The target was a Rap1a immunity protein domain-containing protein from Alphaproteobacteria, possibly a single domain of it, and the binder was a 118-residue nanobody. All structures and effects on binding were computed, not measured.

Target sequence: MEGRDRYTYVAGIVEGLAHARFVKDAKDTQGRACIYTWFYNDKATIQKIYEAFERYPGTLPGAIVGALAATKCGV

Starting nanobody: EVQLVESGGGLVQPGGSLRLSCAASDYLSRFLAMGWYRQAPGKGREFVAAILLNDLEDYADSVKGRFTISRDNSKNTVYLQMNSLRAEDTAVYYCAAVSLGRSFRFYWGQGTQVTVSS

Backbone model:
């Protein structure tokens, strides 16, 4: 997976997680905003995600990204 | 069941330092991440710091440069070195571990009180 395509793939997962969090939080925006800030406003996050993909090659990417988002932003 | 036990909390003056410890009942290598969270009275639990696989670190903006997370795999223990403490750091500090399986799971310690007061 090439760099631009890999980034876009991960961003799609993150957008889905952020929306799911907003729904789970009964339209409270704090959890969704945390996920957006974690991914878009911290330039180190994408590299942490890519390294987790390498460490867990048999685990679905959504589970990995979800776990990292939950580490930063709770559930 | 994984058990996490925090220690090292206490009362300290502003500008002081504390070191928190979190002893795990299982190998640290089983976890995607371990970290520290805190909860002040009347507030939600907030992220403080995490150490990921490969020793990558993440910090809340409010603690960057003051707090350092580390681990000792031989002791199954994660540490939080807290320097330049401020009154707003007063909270119960919780250790947590995150595992992967079919879905991710959090394991939580019981918490240790940190109070920063003049």
């Amino acid at each position: 997976m090439e760099g631009r395509d890999r980034y876009t793939y991960v961003a799609g997962i993150v957008e889905g997680l952020a929306h799911a969090r907003f729904v789970k939080d009964a339209k409270d925006t704090q959890g969704r905003a945390c996920i957006y800030t974690w991914f878009y406003n911290d330039k180190a996050t994408i590299q942490k995600i890519y390294e987790a993909f390498e460490r867990y090659p048999g685990t679905l990417p959504g589970a990995i990204v979800g776990a990292l988002a939950a580490t930063k932003c709770g559930v | 069941e994984v058990q996490l036990v925090e220690s090292g909390g206490g009362l300290v003056q502003p500008g002081g330092s504390l070191r928190l410890s979190c002893a795990a009942s299982d190998y640290l290598s089983r976890f995607l991440a371990m970290g520290w969270y805190r909860q002040a009275p009347g507030k939600g639990r907030e992220f403080v710091a995490a150490i990921l696989l490969n020793d990558l670190e993440d910090y809340a903006d409010s603690v960057k440069g003051r707090f350092t997370i580390s681990r000792d795999n031989s002791k199954n223990t994660v540490y939080l070195q807290m320097n330049s403490l401020r009154a707003e750091d007063t909270a119960v500090y919780y250790c947590a571990a995150v595992s992967l399986g079919r879905s991710f799971r959090f394991y939580w310690g019981q918490g240790t009180q940190v109070t920063v007061s003049s």

Residues are numbered sequentially along each chain, not by an antibody scheme. The starting design sat against a mostly helical surface. In CDR1, L32 lay against target Y56, A67 and L68. In CDR3, L100 met target Y56, while F104 and F106 together covered target G66, A67, A70, T71 and V75. CDR2 placed leucines along target K48, E51, R55 and Y56, and its D58 formed salt bridges with target K48 and K72. From the framework, Y37 hydrogen-bonded to the backbone of target T71, and F47 rested on target K72. Each mutant was made from, and compared with, the best design so far, called the incumbent.

## Mutant 1: A33S

The CDR1 mutation A33S decreased predicted affinity. Alanine had only grazed target T71, whereas the serine hydroxyl hydrogen-bonded to it, and binder L100 gained contact with target I64. These apparent gains did not explain the result. The starting design remained the incumbent.

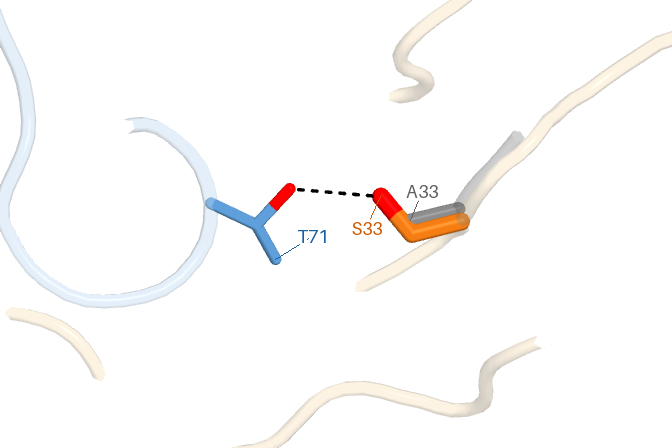
A33S beside target T71, with the old side chain in gray, the new one in orange and the target in blue. Each close-up shows one of several predicted models, with close polar atoms joined by dashes; the discussion ignores those that don't recur across predictions.

## Mutant 2: L32I, L100T, F106V

Combining L32I in CDR1 with L100T and F106V in CDR3 was predicted to be severely damaging. The mutant could not be placed reliably on the target and was discarded. The original side chains had covered target Y56, A67, L68, A70 and T71. All three replacements branch near the backbone and two are smaller, so they may have fitted this surface poorly, although their effects could not be separated.

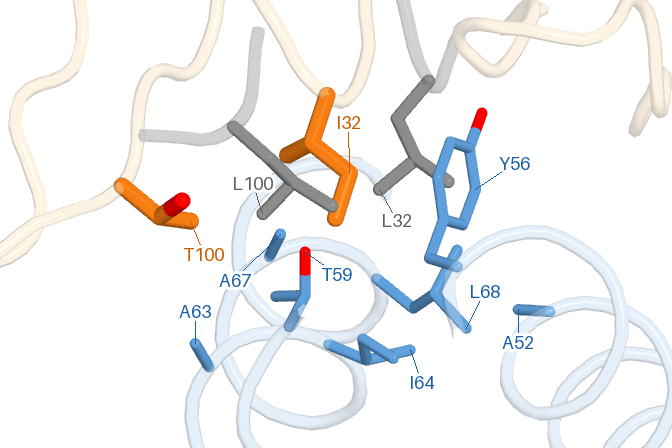
L32I and L100T among target residues including Y56, I64, A67 and L68.

## Mutant 3: L32F, S103G, F104Y

With L32F in CDR1 and S103G and F104Y in CDR3, the modelled interface improved. F32 kept the leucine's partners, target Y56, A67 and L68, but offered them a broader, aromatic face. G103 brushed target A63, where serine had made no stable contact, and Y104 stayed on target G66, A67 and A70 while leaving V75. Binder L100 gained target T59 and A63, and binder L52 lost target K48.

Fuller packing or a more flexible CDR3 could have helped, but no mutation could be credited individually. All three were carried forward.

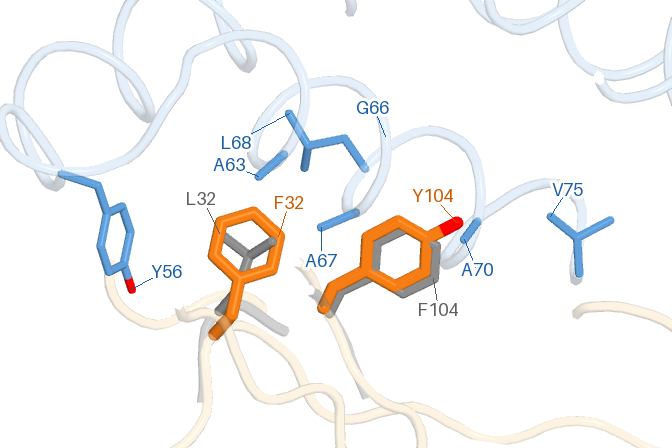
L32F and F104Y with target residues including Y56, G66, A67, L68 and A70.

## Mutant 4: N54D, D58N, R102P

N54D and D58N in CDR2, together with R102P in CDR3, sharply decreased predicted affinity. No dependable complex emerged, and the incumbent stayed. There, N54 hydrogen-bonded to target E51, D58 paired with target K48 and K72, and R102 skimmed target L60 and A63. The mutations put a negative charge beside a glutamate, removed one from the lysines and constrained CDR3 with proline. Any of these could have contributed.

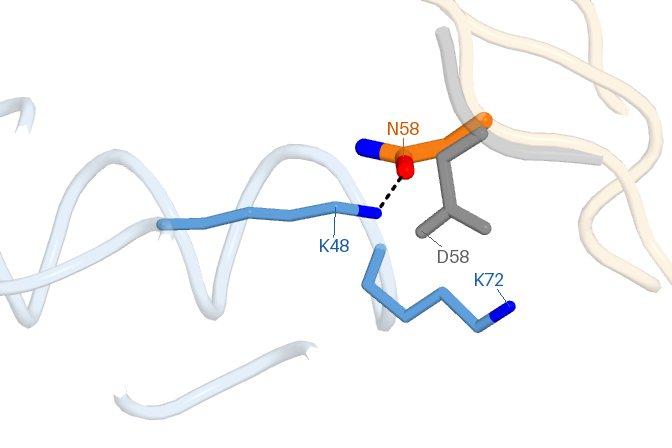
D58N beside target K48 and K72.

## Mutant 5: F32S

The single CDR1 mutation F32S had a strongly negative predicted effect and was not kept. Phenylalanine had rested on target Y56, A67 and L68; with serine, the nanobody had no well-defined placement. A small polar side chain presumably could not cover this hydrophobic patch, suggesting that binder position 32 anchored the interface.

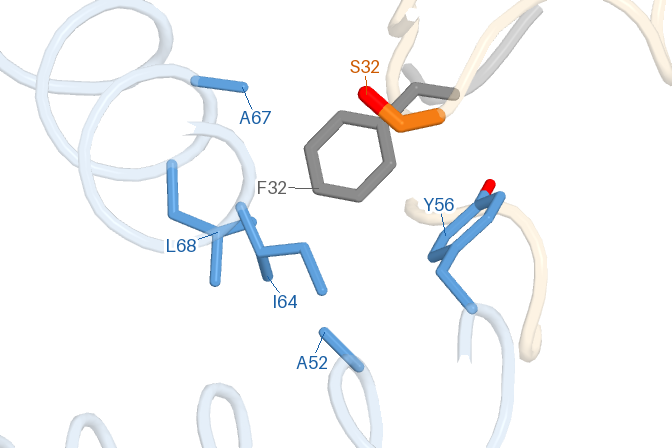
F32S facing target A52, Y56, I64, A67 and L68.

## Mutant 6: F32Y

F32Y, at the same CDR1 position, was predicted to be damaging. Tyrosine retained target Y56 and L68 but lost A67, perhaps because its hydroxyl was awkward in a largely nonpolar site. Binder G101 and R102 gained backbone hydrogen bonds to target T59 and L60, respectively, while binder L52 lost target L68 and binder D58 lost its salt bridge to target K48. The incumbent kept F32.

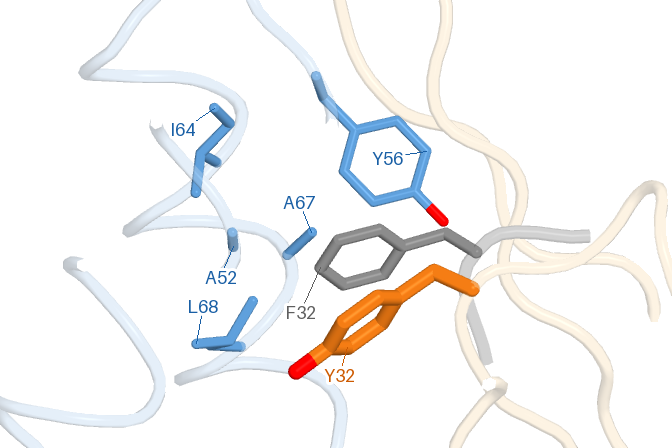
F32Y facing target A52, Y56, I64, A67 and L68.

## Mutant 7: F32L, N54Y, F106K

With F32L, N54Y and F106K, one in each CDR, the modelled interface deteriorated greatly. The mutant had no trustworthy binding orientation and was dropped. Leucine at position 32 had supported an interface in the starting design, so that reversion seemed an insufficient explanation. Bulky Y54 may have disrupted the hydrogen bond to target E51, and K106 put a charge where a ring had covered target A70.

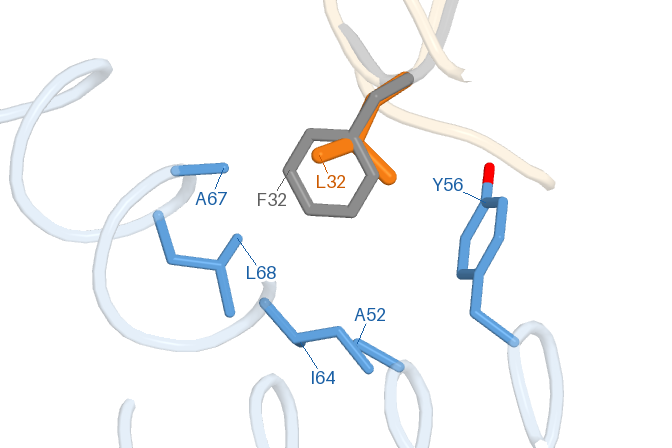
F32L laid onto the earlier design's pose, near target A52, Y56, I64, A67 and L68.

## Mutant 8: F32H, Y59Q, G101R

The predicted effect of F32H in CDR1, Y59Q in CDR2 and G101R in CDR3 was strongly negative. The complex was too uncertain to interpret, and the incumbent stood. Histidine offered a more polar ring to target Y56, A67 and L68. Binder Y59 had only brushed target K72, and binder G101 target T59 and A63. Poorer hydrophobic packing and crowding by arginine were both plausible causes.

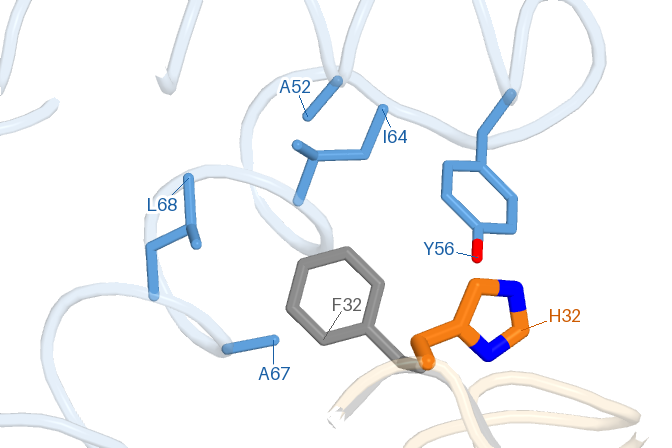
F32H laid onto the earlier design's pose, near target A52, Y56, I64, A67 and L68.

## Mutant 9: F32I, A33K, L100Y

F32I and A33K in CDR1, with L100Y in CDR3, caused a large decrease in predicted affinity. No reliable arrangement was found, and none of the mutations was retained. They removed the ring from target Y56, A67 and L68, introduced a long charged chain beside target T71, and enlarged a residue already against target Y56, T59, A63 and I64. Gaps and clashes may both have resulted.

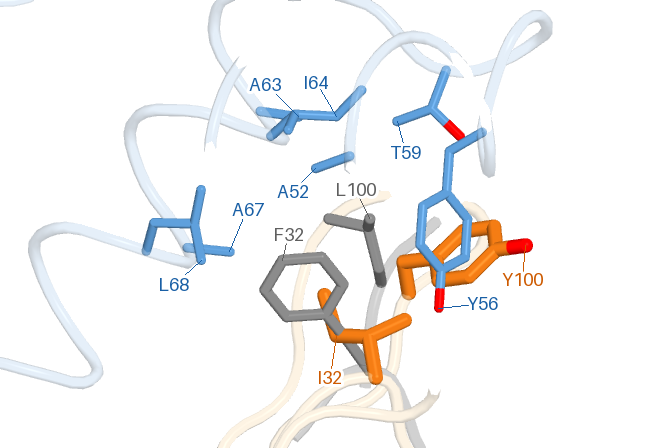
F32I and L100Y laid onto the earlier design's pose, with target residues including Y56, T59, A63, A67 and L68.

## Mutant 10: A33S

A33S in CDR1, now made in the mutant 3 background, was predicted to be advantageous. Where alanine had scarcely reached target T71, serine both hydrogen-bonded to it and packed against it. Binder Y37 gained hydrogen bonds to the backbone of target A70 and G74, and binder V98 met target A67, although the CDR2 leucines lost contacts with target K48, R55 and L68.

The same mutation had been unfavorable in the starting design despite bonding to target T71. Its benefit therefore seemed to depend on the surrounding fit established by the intervening mutations. This mutant became the incumbent.

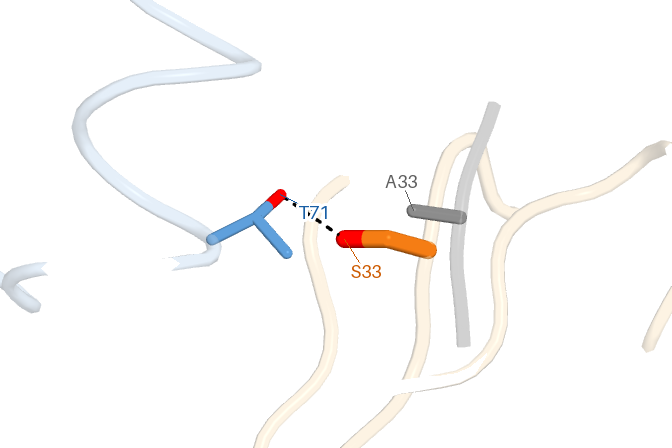
A33S beside target T71.

## Mutant 11: F106Y

F106Y in CDR3 decreased predicted affinity. Both rings lay on target A70, G74 and V75, so the contacts gave no explanation. One possibility was a cost of placing a hydroxyl against this nonpolar surface without a hydrogen-bond partner. F106 was retained.

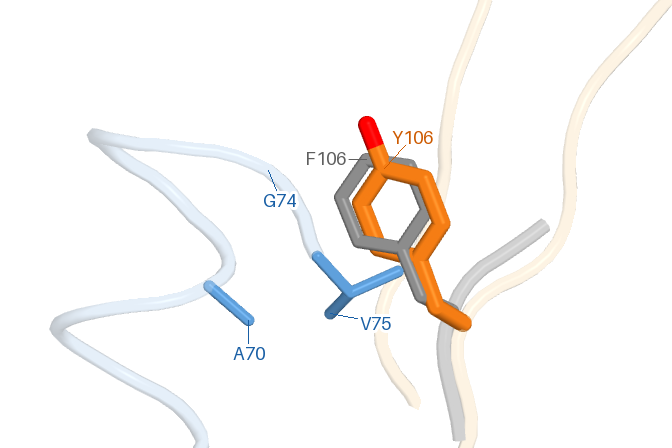
F106Y with target A70, G74 and V75.

## Mutant 12: L53Y, L56S, S99R

L53Y and L56S in CDR2, with S99R in CDR3, increased predicted affinity. L53 had made only marginal contact with target Y56, whereas Y53 packed against target A52, R55 and Y56. Binder position 56 gave up a light contact with target E51, position 99 had no stable partner before or after, and binder N54 lost its packing on target R55.

The reach of the tyrosine ring was the most visible candidate for the gain, but it was not tested alone. All three mutations entered the incumbent.

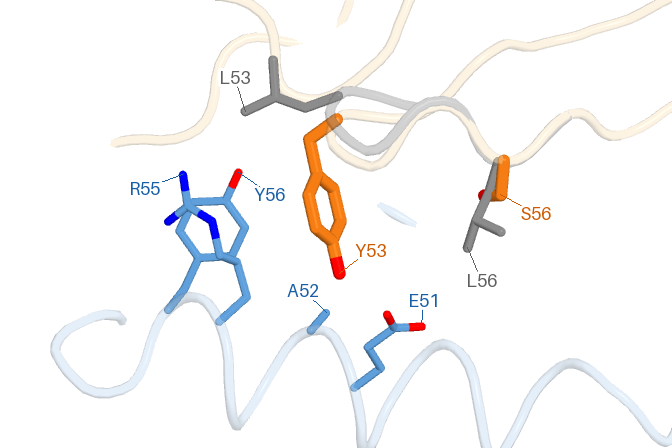
L53Y and L56S with target E51, A52, R55 and Y56.

## Mutant 13: F32Y

When F32Y was introduced into CDR1 of this incumbent, the modelled interface deteriorated. As in mutant 6, the ring lost target A67 and binder D58 lost target K48, while the CDR3 backbone gained hydrogen bonds to target T59 and L60. Binder L100 picked up target A67, but binder Y53 lost target A52 and Y56. The repeated result suggested that the hydroxyl disturbed the fit around position 32, and phenylalanine stayed.

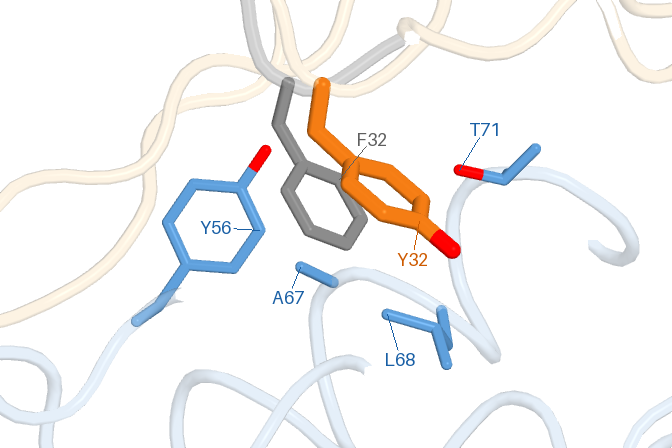
F32Y with target Y56, A67, L68 and T71.

## Mutant 14: L100V

L100V in CDR3 was predicted to be tolerated, with essentially no net change. The shorter valine kept target Y56 but lost T59, A63 and I64. Binder G101 and R102 gained backbone hydrogen bonds to target T59 and L60, and binder F32 reached target A52, which may have compensated. The salt bridge from binder D58 to target K48 also disappeared, so that loss alone probably did not explain the F32Y results. The incumbent kept L100.

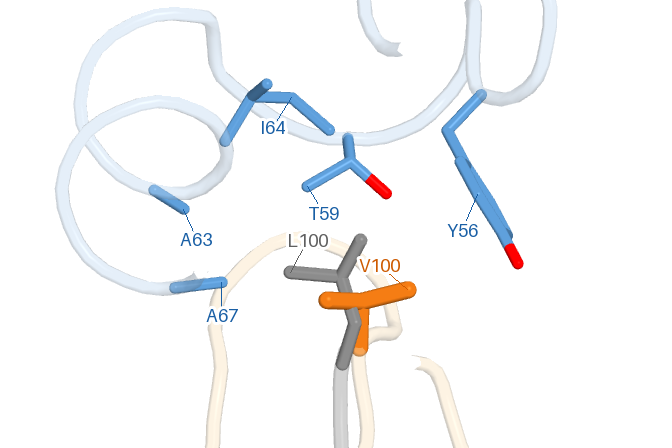
L100V with target Y56, T59, A63, I64 and A67.

## Mutant 15: S33N, L52H, G103K

S33N in CDR1, L52H in CDR2 and G103K in CDR3 together had a negative predicted effect. Asparagine preserved the hydrogen bond and packing with target T71, and lysine, like glycine, only grazed target A63. Histidine made less contact with target L68 than leucine had, and binder Y37 lost its hydrogen bond to the backbone of target K72. Poorer hydrophobic cover of target L68 was a plausible but unproven cause. The mutant was set aside.

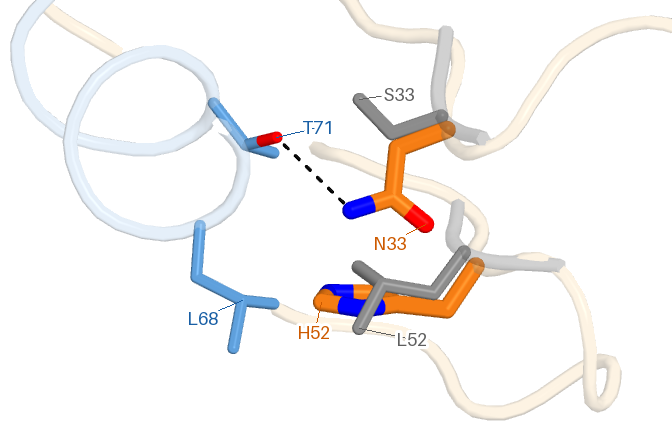
S33N and L52H with target L68 and T71.

## Mutant 16: Y104W

Y104W in CDR3 left predicted affinity about the same. Tryptophan kept the tyrosine's contacts with target G66, A67 and A70 and extended to target A63 and V75. The wider coverage brought no clear benefit, suggesting that tyrosine already covered the useful surface. The incumbent was unchanged.

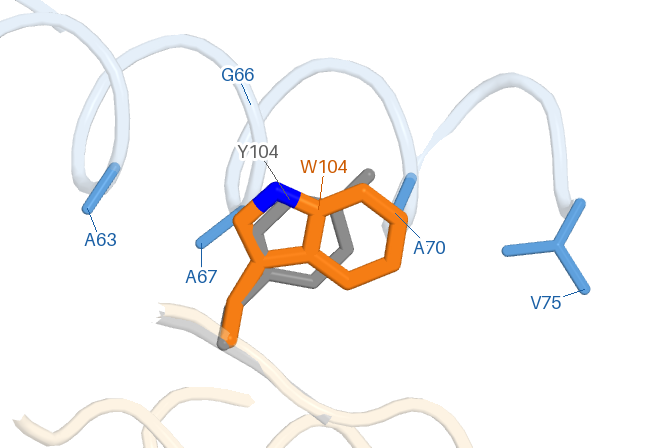
Y104W with target A63, G66, A67, A70 and V75.

## Final design and target preferences

Mutant 12 was the best design overall, with a confidently modelled interface and far higher predicted affinity than the start. It carried L32F, A33S, L53Y, L56S, S99R, S103G and F104Y.

Final sequence: EVQLVESGGGLVQPGGSLRLSCAASDYLSRFFSMGWYRQAPGKGREFVAAILYNDSEDYADSVKGRFTISRDNSKNTVYLQMNSLRAEDTAVYYCAAVRLGRGYRFYWGQGTQVTVSS

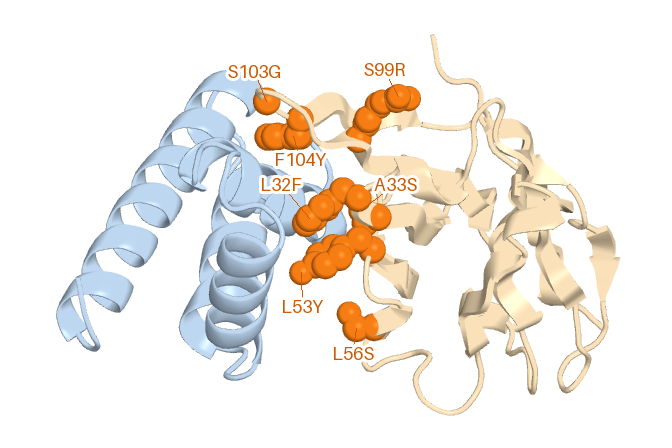
The final complex, with the target in pale blue, the binder in pale orange and side chains that differ from the start as orange spheres.

The predictions favored hydrophobic cover of target Y56, A67 and L68, most clearly by phenylalanine at binder position 32. Around it, the best design placed L52 on target L68, Y53 across target A52, R55 and Y56, and F106 on target A70, G74 and V75. Binder position 100 accepted leucine or valine, and position 104 tyrosine or tryptophan over target G66, A67 and A70.

Polar contacts bordered this core. Serine at binder position 33 was favored against target T71, but only in the later background. Binder Y37 hydrogen-bonded to the target backbone from A70 to G74, binder N54 to target E51, and acidic binder D58 paired with target K48 and K72, although none of these three was tested alone.

The predictions argued against serine or tyrosine at binder position 32 and tyrosine at 106. They also disfavored combinations that trimmed the hydrophobic side chains, introduced charges among them or moved the negative charge within CDR2. An extra hydrogen bond or a broader contact did not by itself ensure higher predicted affinity.